A helical minibinder against a transposase/IS protein

The surface this binder covers is formed mostly by helices of its target, a transposase/IS protein from Alphaproteobacteria. It is rich in leucine and methionine, with a few charged side chains among them. The binder, a 79-residue miniprotein, meets it with its first and third helices. All structures and binding effects described here are predictions from computation, and none is an experimental measurement.

Target sequence: MQRHEMMAALTGLGLKGMAGAFDEAVTTGLQRKRTTMEILADLLRAETTHRHAASIRTGWRQPSCRP

Starting binder sequence: EEEEIKELIKVALKIVKAFRKTGKVSPEEVKRFFRIYSKLARKKGVEGPEFSFAKFPSDEELIDYIRISVTHILLLSLQ

Co-folded model of the target and the binder:
């Protein structure tokens, strides 16, 4: 299964943070021989960070109030 | 094996899309999702995450579990 298909699947599921981090997390993890669970933990952190940033953006909409 | 992964993704997307529109999760589609997921996880030598409908107090938590399960399978397919 091609990388762009995997990233599209993650985006379609609403995991934009994971989709954005997927390429780097997988490449680095495979080079360092990290376990699947270690790579998954990194993706979960990226998704959590993305959702926090997206919530802030939605919360202040326009104009920005506080970062 | 790739065909099963693509089917898993299709079922997951269907569940998520329906949840976004109706706020509800089809129990039948969820059973289908985890049936496929369990087969794929066992082929990779993993028993799969512990799963029970009784462990999910909300459909939102079940949706997140489905999302994570897809990510898990994709990572397993690369190793």
């Amino acid at each position: 299964m091609q990388r762009h298909e995997m990233m599209a699947a993650l985006t379609g599921l609403g995991l934009k943070g994971m989709a954005g981090a997927f390429d780097e997390a997988v490449t680095t993890g495979l080079q360092r021989k990290r376990t699947t669970m270690e790579i998954l933990a990194d993706l979960l952190r990226a998704e959590t960070t993305h959702r926090h940033a997206a919530s802030i953006r939605t919360g202040w909409r326009q104009p920005s109030c506080r970062p | 094996e790739e065909e099963e992964i693509k089917e898993l993704i299709k079922v997951a997307l269907k569940i998520v899309k329906a949840f976004r529109k109706t706020g509800k999760v089809s129990p039948e589609e969820v059973k289908r999702f985890f049936r496929i997921y369990s087969k794929l996880a066992r082929k990779k030598g993993v028993e799969g995450p512990e799963f029970s409908f009784a462990k999910f107090p909300s459909d939102e938590e079940l949706i997140d579990y489905i999302r994570i399960s897809v990510t898990h399978i994709l990572l397993l397919s690369l190793q």

Each variant is made from the best design so far and compared with it. Substitutions are always in the binder.

The first variant changes Lys6 to Arg in helix 1 and Leu74 to Phe in helix 3, and predicted binding improves. Lys6 only grazes target Glu5, whereas Arg6 forms a salt bridge with it. Leu74 rests on target Met6 and Leu10, and the larger aromatic ring also reaches Ala9 and Phe22. Either change could account for the gain, which comes despite the loss of a hydrogen bond from binder Arg20 to the backbone of target Gly12. Both are carried forward.

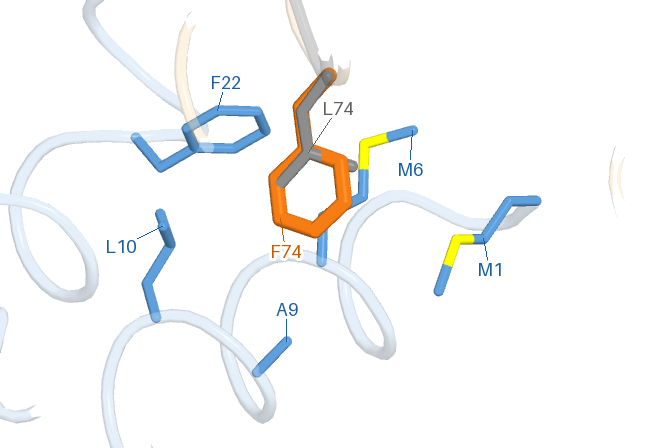
Leu74 to Phe beside target Met1, Met6, Ala9, Leu10 and Phe22, with the old side chain gray, the new one orange and target residues blue. Here and below, any dashes link polar atoms that lie close in one sampled model; the description keeps to bonds found in a majority of the models.

For Phe74 to Leu with Leu75 to Asn, the predicted outcome is a large loss. Leu75 lies among target Phe22, Thr36, Ile39, Leu40 and Leu43, and the variant has no reliable docked arrangement. A polar amide is probably ill suited to this hydrophobic site, though the ring at 74 disappears at the same time.

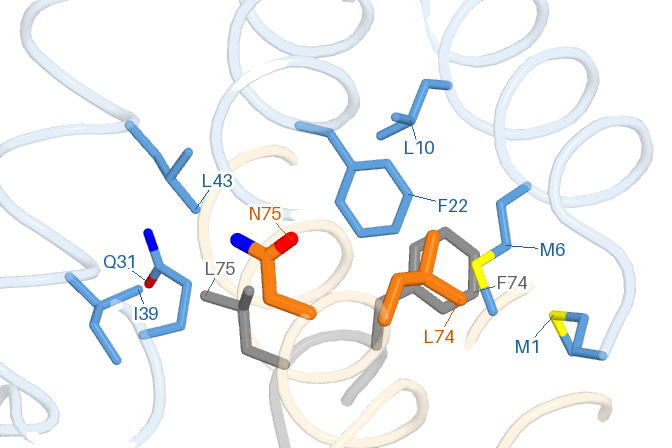
Leu75 to Asn and Phe74 to Leu, with target Met6, Leu10, Phe22, Ile39 and Leu43.

The variant with Leu78 to Ser and Gln79 to Asn, at the binder's C-terminal end, is expected to bind much less tightly. Leu78 sits against target Met6, Phe22 and Val26, which serine scarcely reaches. Gln79 contacts target Leu30 and hydrogen bonds to Thr36, while the shorter asparagine loses the bond and just brushes Leu30. Both shortenings plausibly loosen this end of the interface.

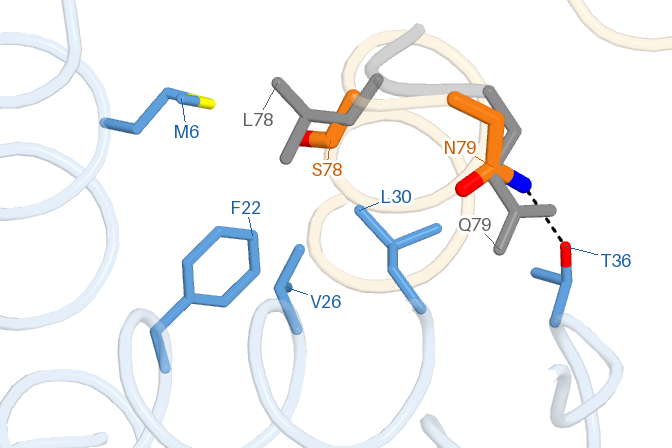
Leu78 to Ser and Gln79 to Asn near target Met6, Phe22, Val26, Leu30 and Thr36, with the old binder laid onto the new pose.

With Ala12 to Arg and Leu13 to Asn in helix 1, computed binding worsens sharply. Binder Leu13 covers target Gly12 and Leu13, and binder Ala12 lightly touches that same target leucine. The variant cannot be placed with confidence. Lost nonpolar contact or the added bulk and charge of arginine could be responsible.

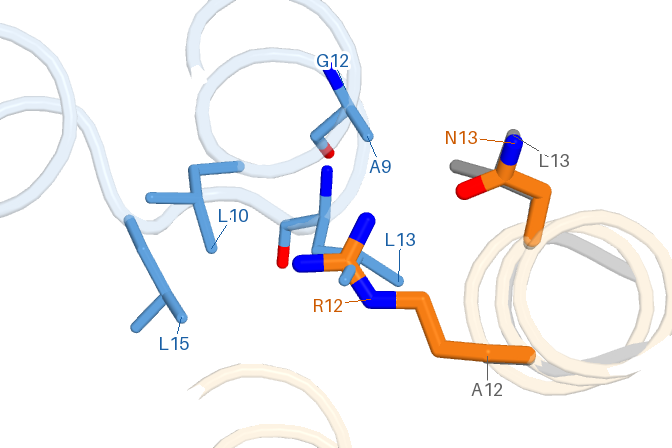
Leu13 to Asn and Ala12 to Arg near target Gly12, Leu13 and Leu15, with the variant laid onto the earlier pose.

The variant combining Leu75 to Phe and Leu78 to Met is probably by far the weaker binder. The leucines flank target Phe22, and without them no dependable complex emerges. Since both replacements are hydrophobic, shape seems to matter here: the ring may crowd the site at 75, or flexible methionine may fit less well at 78.

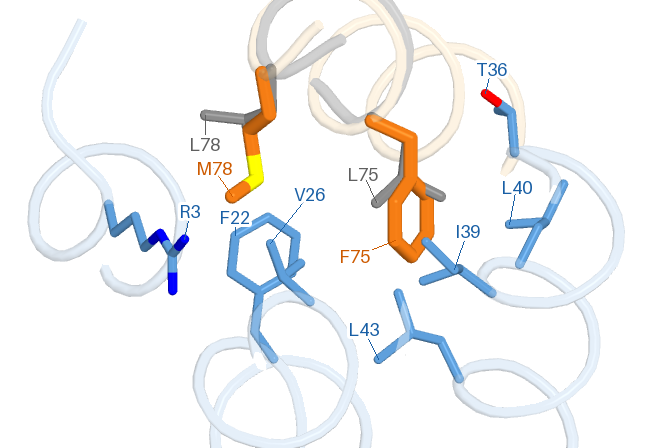
Leu75 to Phe and Leu78 to Met near target Phe22, Val26, Ile39 and Leu43, with the variant laid onto the earlier pose.

Leu78 to Lys, made alone, leaves predicted binding greatly weakened. Lysine still lies against target Met6, Phe22 and Val26, so lost contact is not the explanation. The likely cost is bringing a charged amine, which prefers water, onto a nonpolar patch.

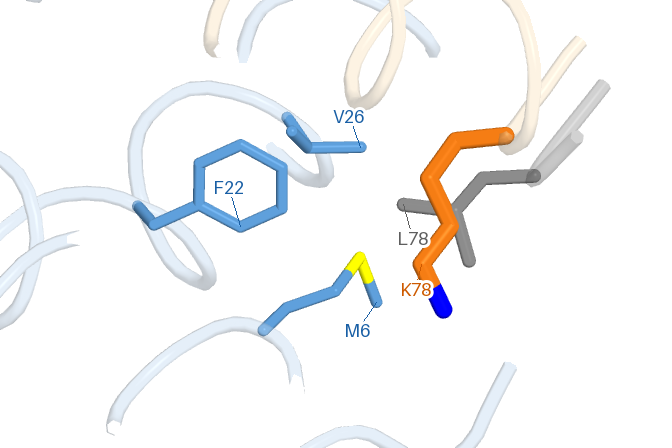
Leu78 to Lys against target Met6, Phe22 and Val26.

For Thr71 to Gly together with Phe74 to Leu, the modelled result is a heavy loss. Thr71, in helix 3, contacts target Met18 and Leu40, and the variant's position on the target is uncertain. Glycine offers no side chain and tends to destabilize helices, which may compound the removal of the ring at 74.

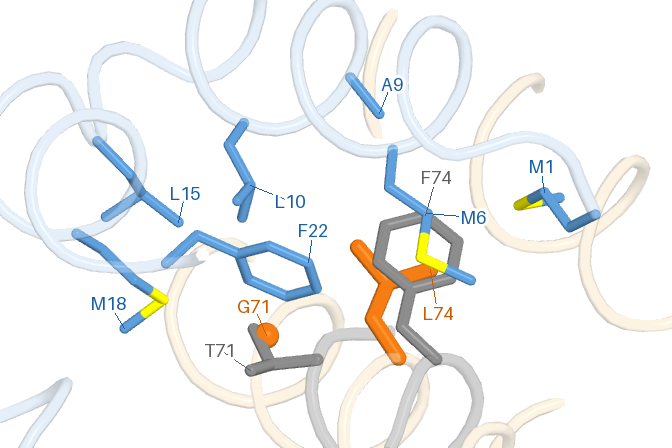
Phe74 to Leu and Thr71 to Gly, with target Met6, Leu10, Met18 and Phe22.

The variant with Arg20 to Thr and Ile68 to Ala is predicted to bind far less tightly. Arg20, in helix 1, skims target Gly12, Leu13 and Gly14, while threonine makes no lasting contact. Ile68, in helix 3, rests on target Leu40 and Leu44, but Ala68 turns up against Ile56 and Trp60. This suggests a rearranged complex, perhaps because alanine is too small to hold the original site, though either substitution may contribute.

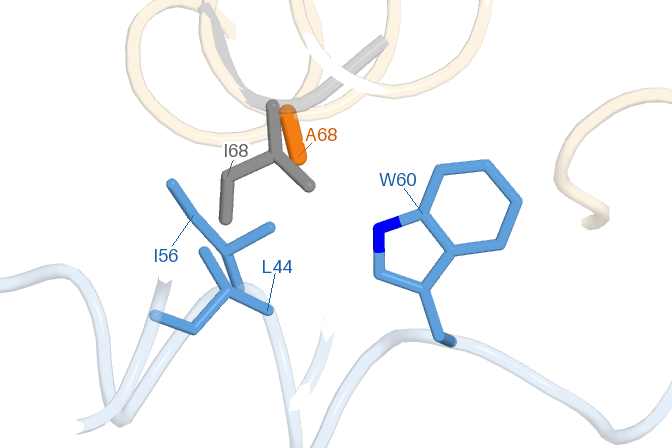
Ile68 to Ala with target Leu44, Ile56 and Trp60, with the old binder laid onto the new pose.

With Arg6 to Asn and Leu78 to Thr, expected binding drops steeply. Asn6 gives up the salt bridge to target Glu5 and only grazes Met1. Thr78 keeps contact with target Phe22 but not Met6 or Val26, and binder Leu76 leaves target Thr36. The loss fits a preference for leucine at 78, although the missing charge pair may share the blame.

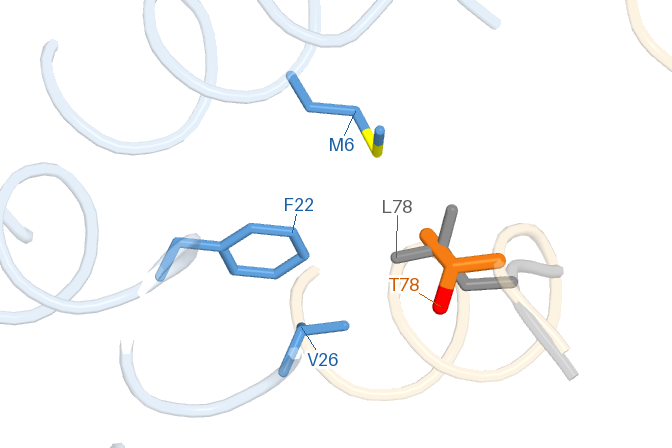
Leu78 to Thr beside target Met6, Phe22 and Val26.

The Thr71 to Ala variant is probably the stronger binder. Threonine presses on target Met18 and Leu40, whereas alanine touches them and Leu10 only lightly. Elsewhere, binder Phe74 reaches target Met1, and binder Arg20 and Gln79 gain hydrogen bonds to the backbone of target Gly12 and Arg34, respectively. Alanine may help by removing a hydroxyl from nonpolar surroundings while, unlike glycine, favoring the helix. It is carried forward.

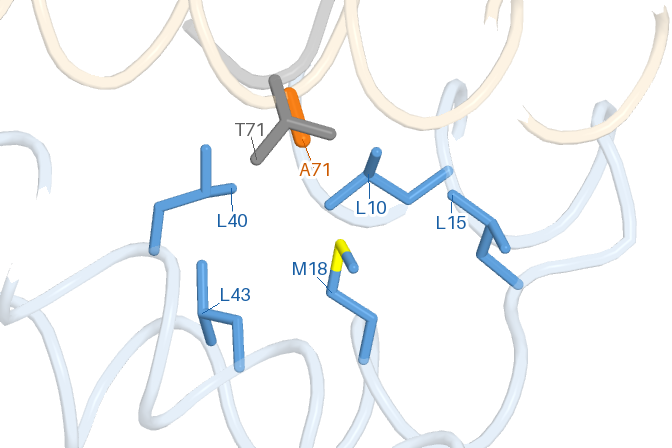
Thr71 to Ala among target Leu10, Leu15, Met18, Leu40 and Leu43.

Ser38 to Ala in helix 2, paired with Ser77 to Leu in helix 3, gives weakened predicted binding. Position 38 stays clear of the target, and Leu77 turns a glancing contact with target Met6 into a full one. However, binder Asp64 loses its salt bridge to target Arg51, and binder Gln79 its hydrogen bond to the backbone of target Thr36. The added bulk may shift the helix at the expense of these bonds.

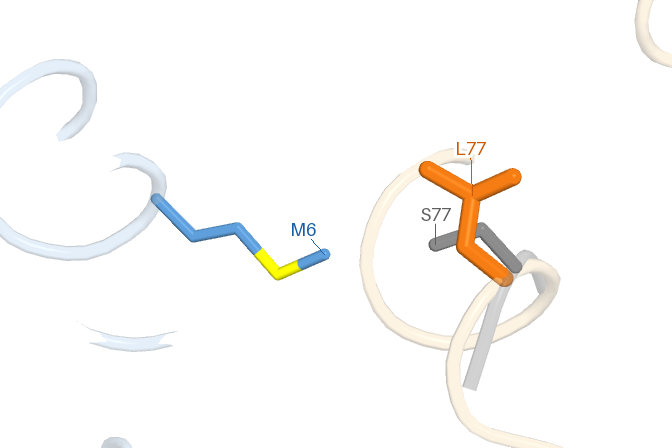
Ser77 to Leu beside target Met6.

For Glu60 to Ser, in helix 3, the computed outcome is a wash. Neither side chain keeps contact with the target, which is consistent with this charge mattering little. The best design so far retains Glu60.

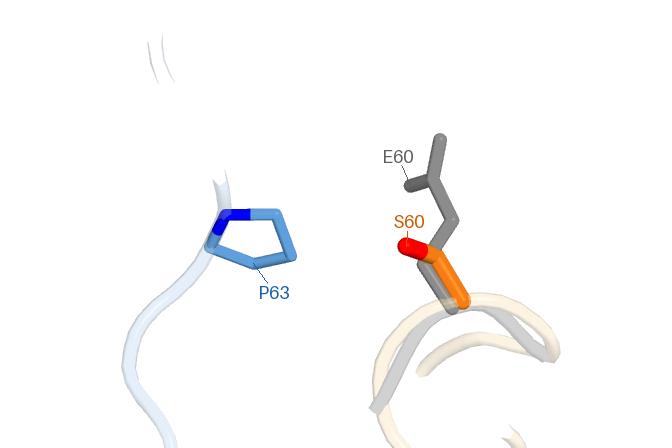
Glu60 to Ser, with target Pro63.

The variant with Glu1 to Ser and Glu4 to Leu, at the binder's N-terminus, is predicted to bind more tightly. Neither position engages the target before or after, although binder Glu2 gains a hydrogen bond to the backbone of target Met1. Thinning a run of glutamates might steady the start of helix 1, but direct contacts do not explain the gain. Both substitutions are carried forward.

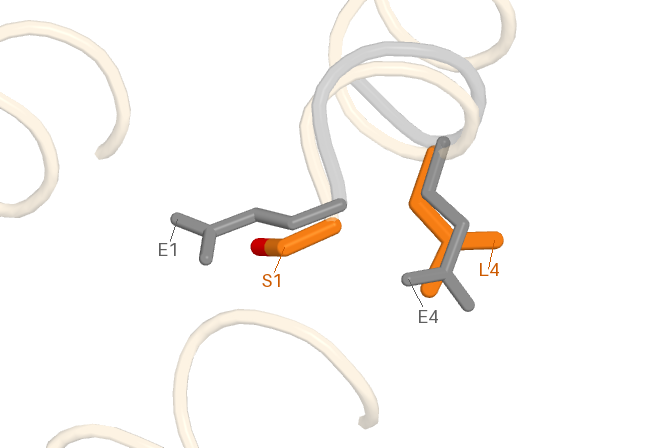
Glu1 to Ser and Glu4 to Leu, with no target residue near enough to draw.

With Ala12 to Gln and Arg67 to Gln, modelled binding worsens greatly. Arg67, in helix 3, hydrogen bonds to the backbone of target Leu13 and lies along Leu13 and Leu15, though near the like charge of target Arg51. The variant has no trustworthy pose. Arginine's contacts may outweigh that repulsion, or position 12 may lack room for a longer side chain.

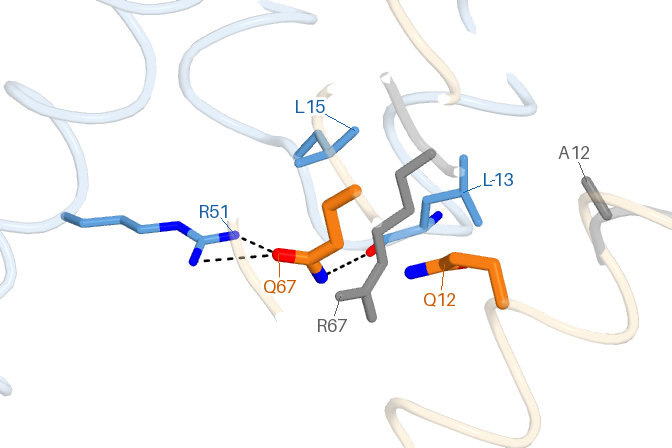
Arg67 to Gln and Ala12 to Gln near target Leu13, Leu15 and Arg51, with the variant laid onto the earlier pose.

The variant with only Phe74 to Leu is probably the weaker binder. Leucine keeps target Met6 and Leu10 but lets go of Met1, Ala9 and Phe22, and binder Gln79 loses its hydrogen bonds to the backbone of target Arg34 and Thr36. This isolates a benefit of phenylalanine, apparently its wider reach. The loss is smaller than when Asn75 or Gly71 accompanies the reversion, suggesting that those carry costs of their own.

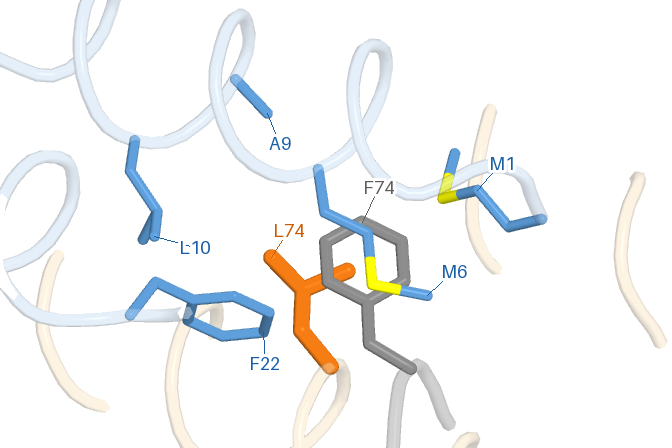
Phe74 to Leu beside target Met1, Met6, Ala9, Leu10 and Phe22.

Val11 to Ile, in helix 1, leaves predicted binding essentially unchanged. Neither residue makes sustained contact with the target, and the loss of binder Arg67's packing against target Leu13 has little apparent effect. Val11 stays.

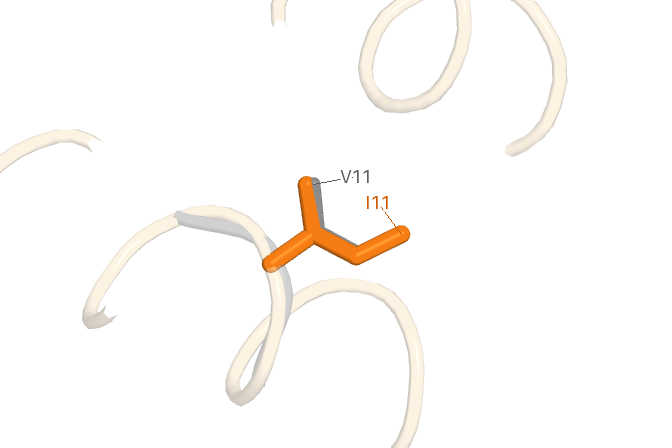
Val11 to Ile, with the old binder laid onto the new pose and no target residue near enough to draw.

The best design overall carries Glu1 to Ser, Glu4 to Leu, Lys6 to Arg, Thr71 to Ala and Leu74 to Phe. It is predicted to bind far better than the starting design, with a confidently modelled interface.

Final binder sequence: SEELIRELIKVALKIVKAFRKTGKVSPEEVKRFFRIYSKLARKKGVEGPEFSFAKFPSDEELIDYIRISVAHIFLLSLQ

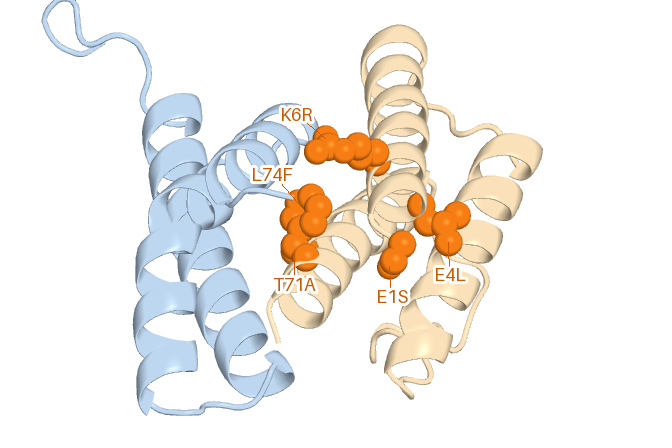
The final complex, with the target pale blue, the binder pale orange and side chains that differ from the start as orange spheres.

Against this target, the predictions favor a closely fitted hydrophobic face on binder helix 3. The clearest preferences, each tested alone, are phenylalanine over leucine at 74, alanine over threonine at 71, and leucine over lysine at 78. Paired substitutions also support keeping binder Leu75 among target Phe22, Ile39 and Leu43, binder Ile68 on target Leu40 and Leu44, and, in helix 1, binder Leu13 on target Leu13.

Around this core, the favored design uses long polar side chains. Binder Arg6 and Asp64 pair with target Glu5 and Arg51, while binder Arg20, Arg67 and Gln79 hydrogen bond to the target backbone, though their individual contributions are not isolated. Binder positions 11 and 60 tolerate the changes tried, and replacing the glutamates at 1 and 4 together is favored without direct contact. The predictions argue against charged or polar residues at 13, 75 and 78 and, more tentatively, against glycine at 71, a small residue at 68, an aromatic ring at 75 and extra bulk at 12 or 77.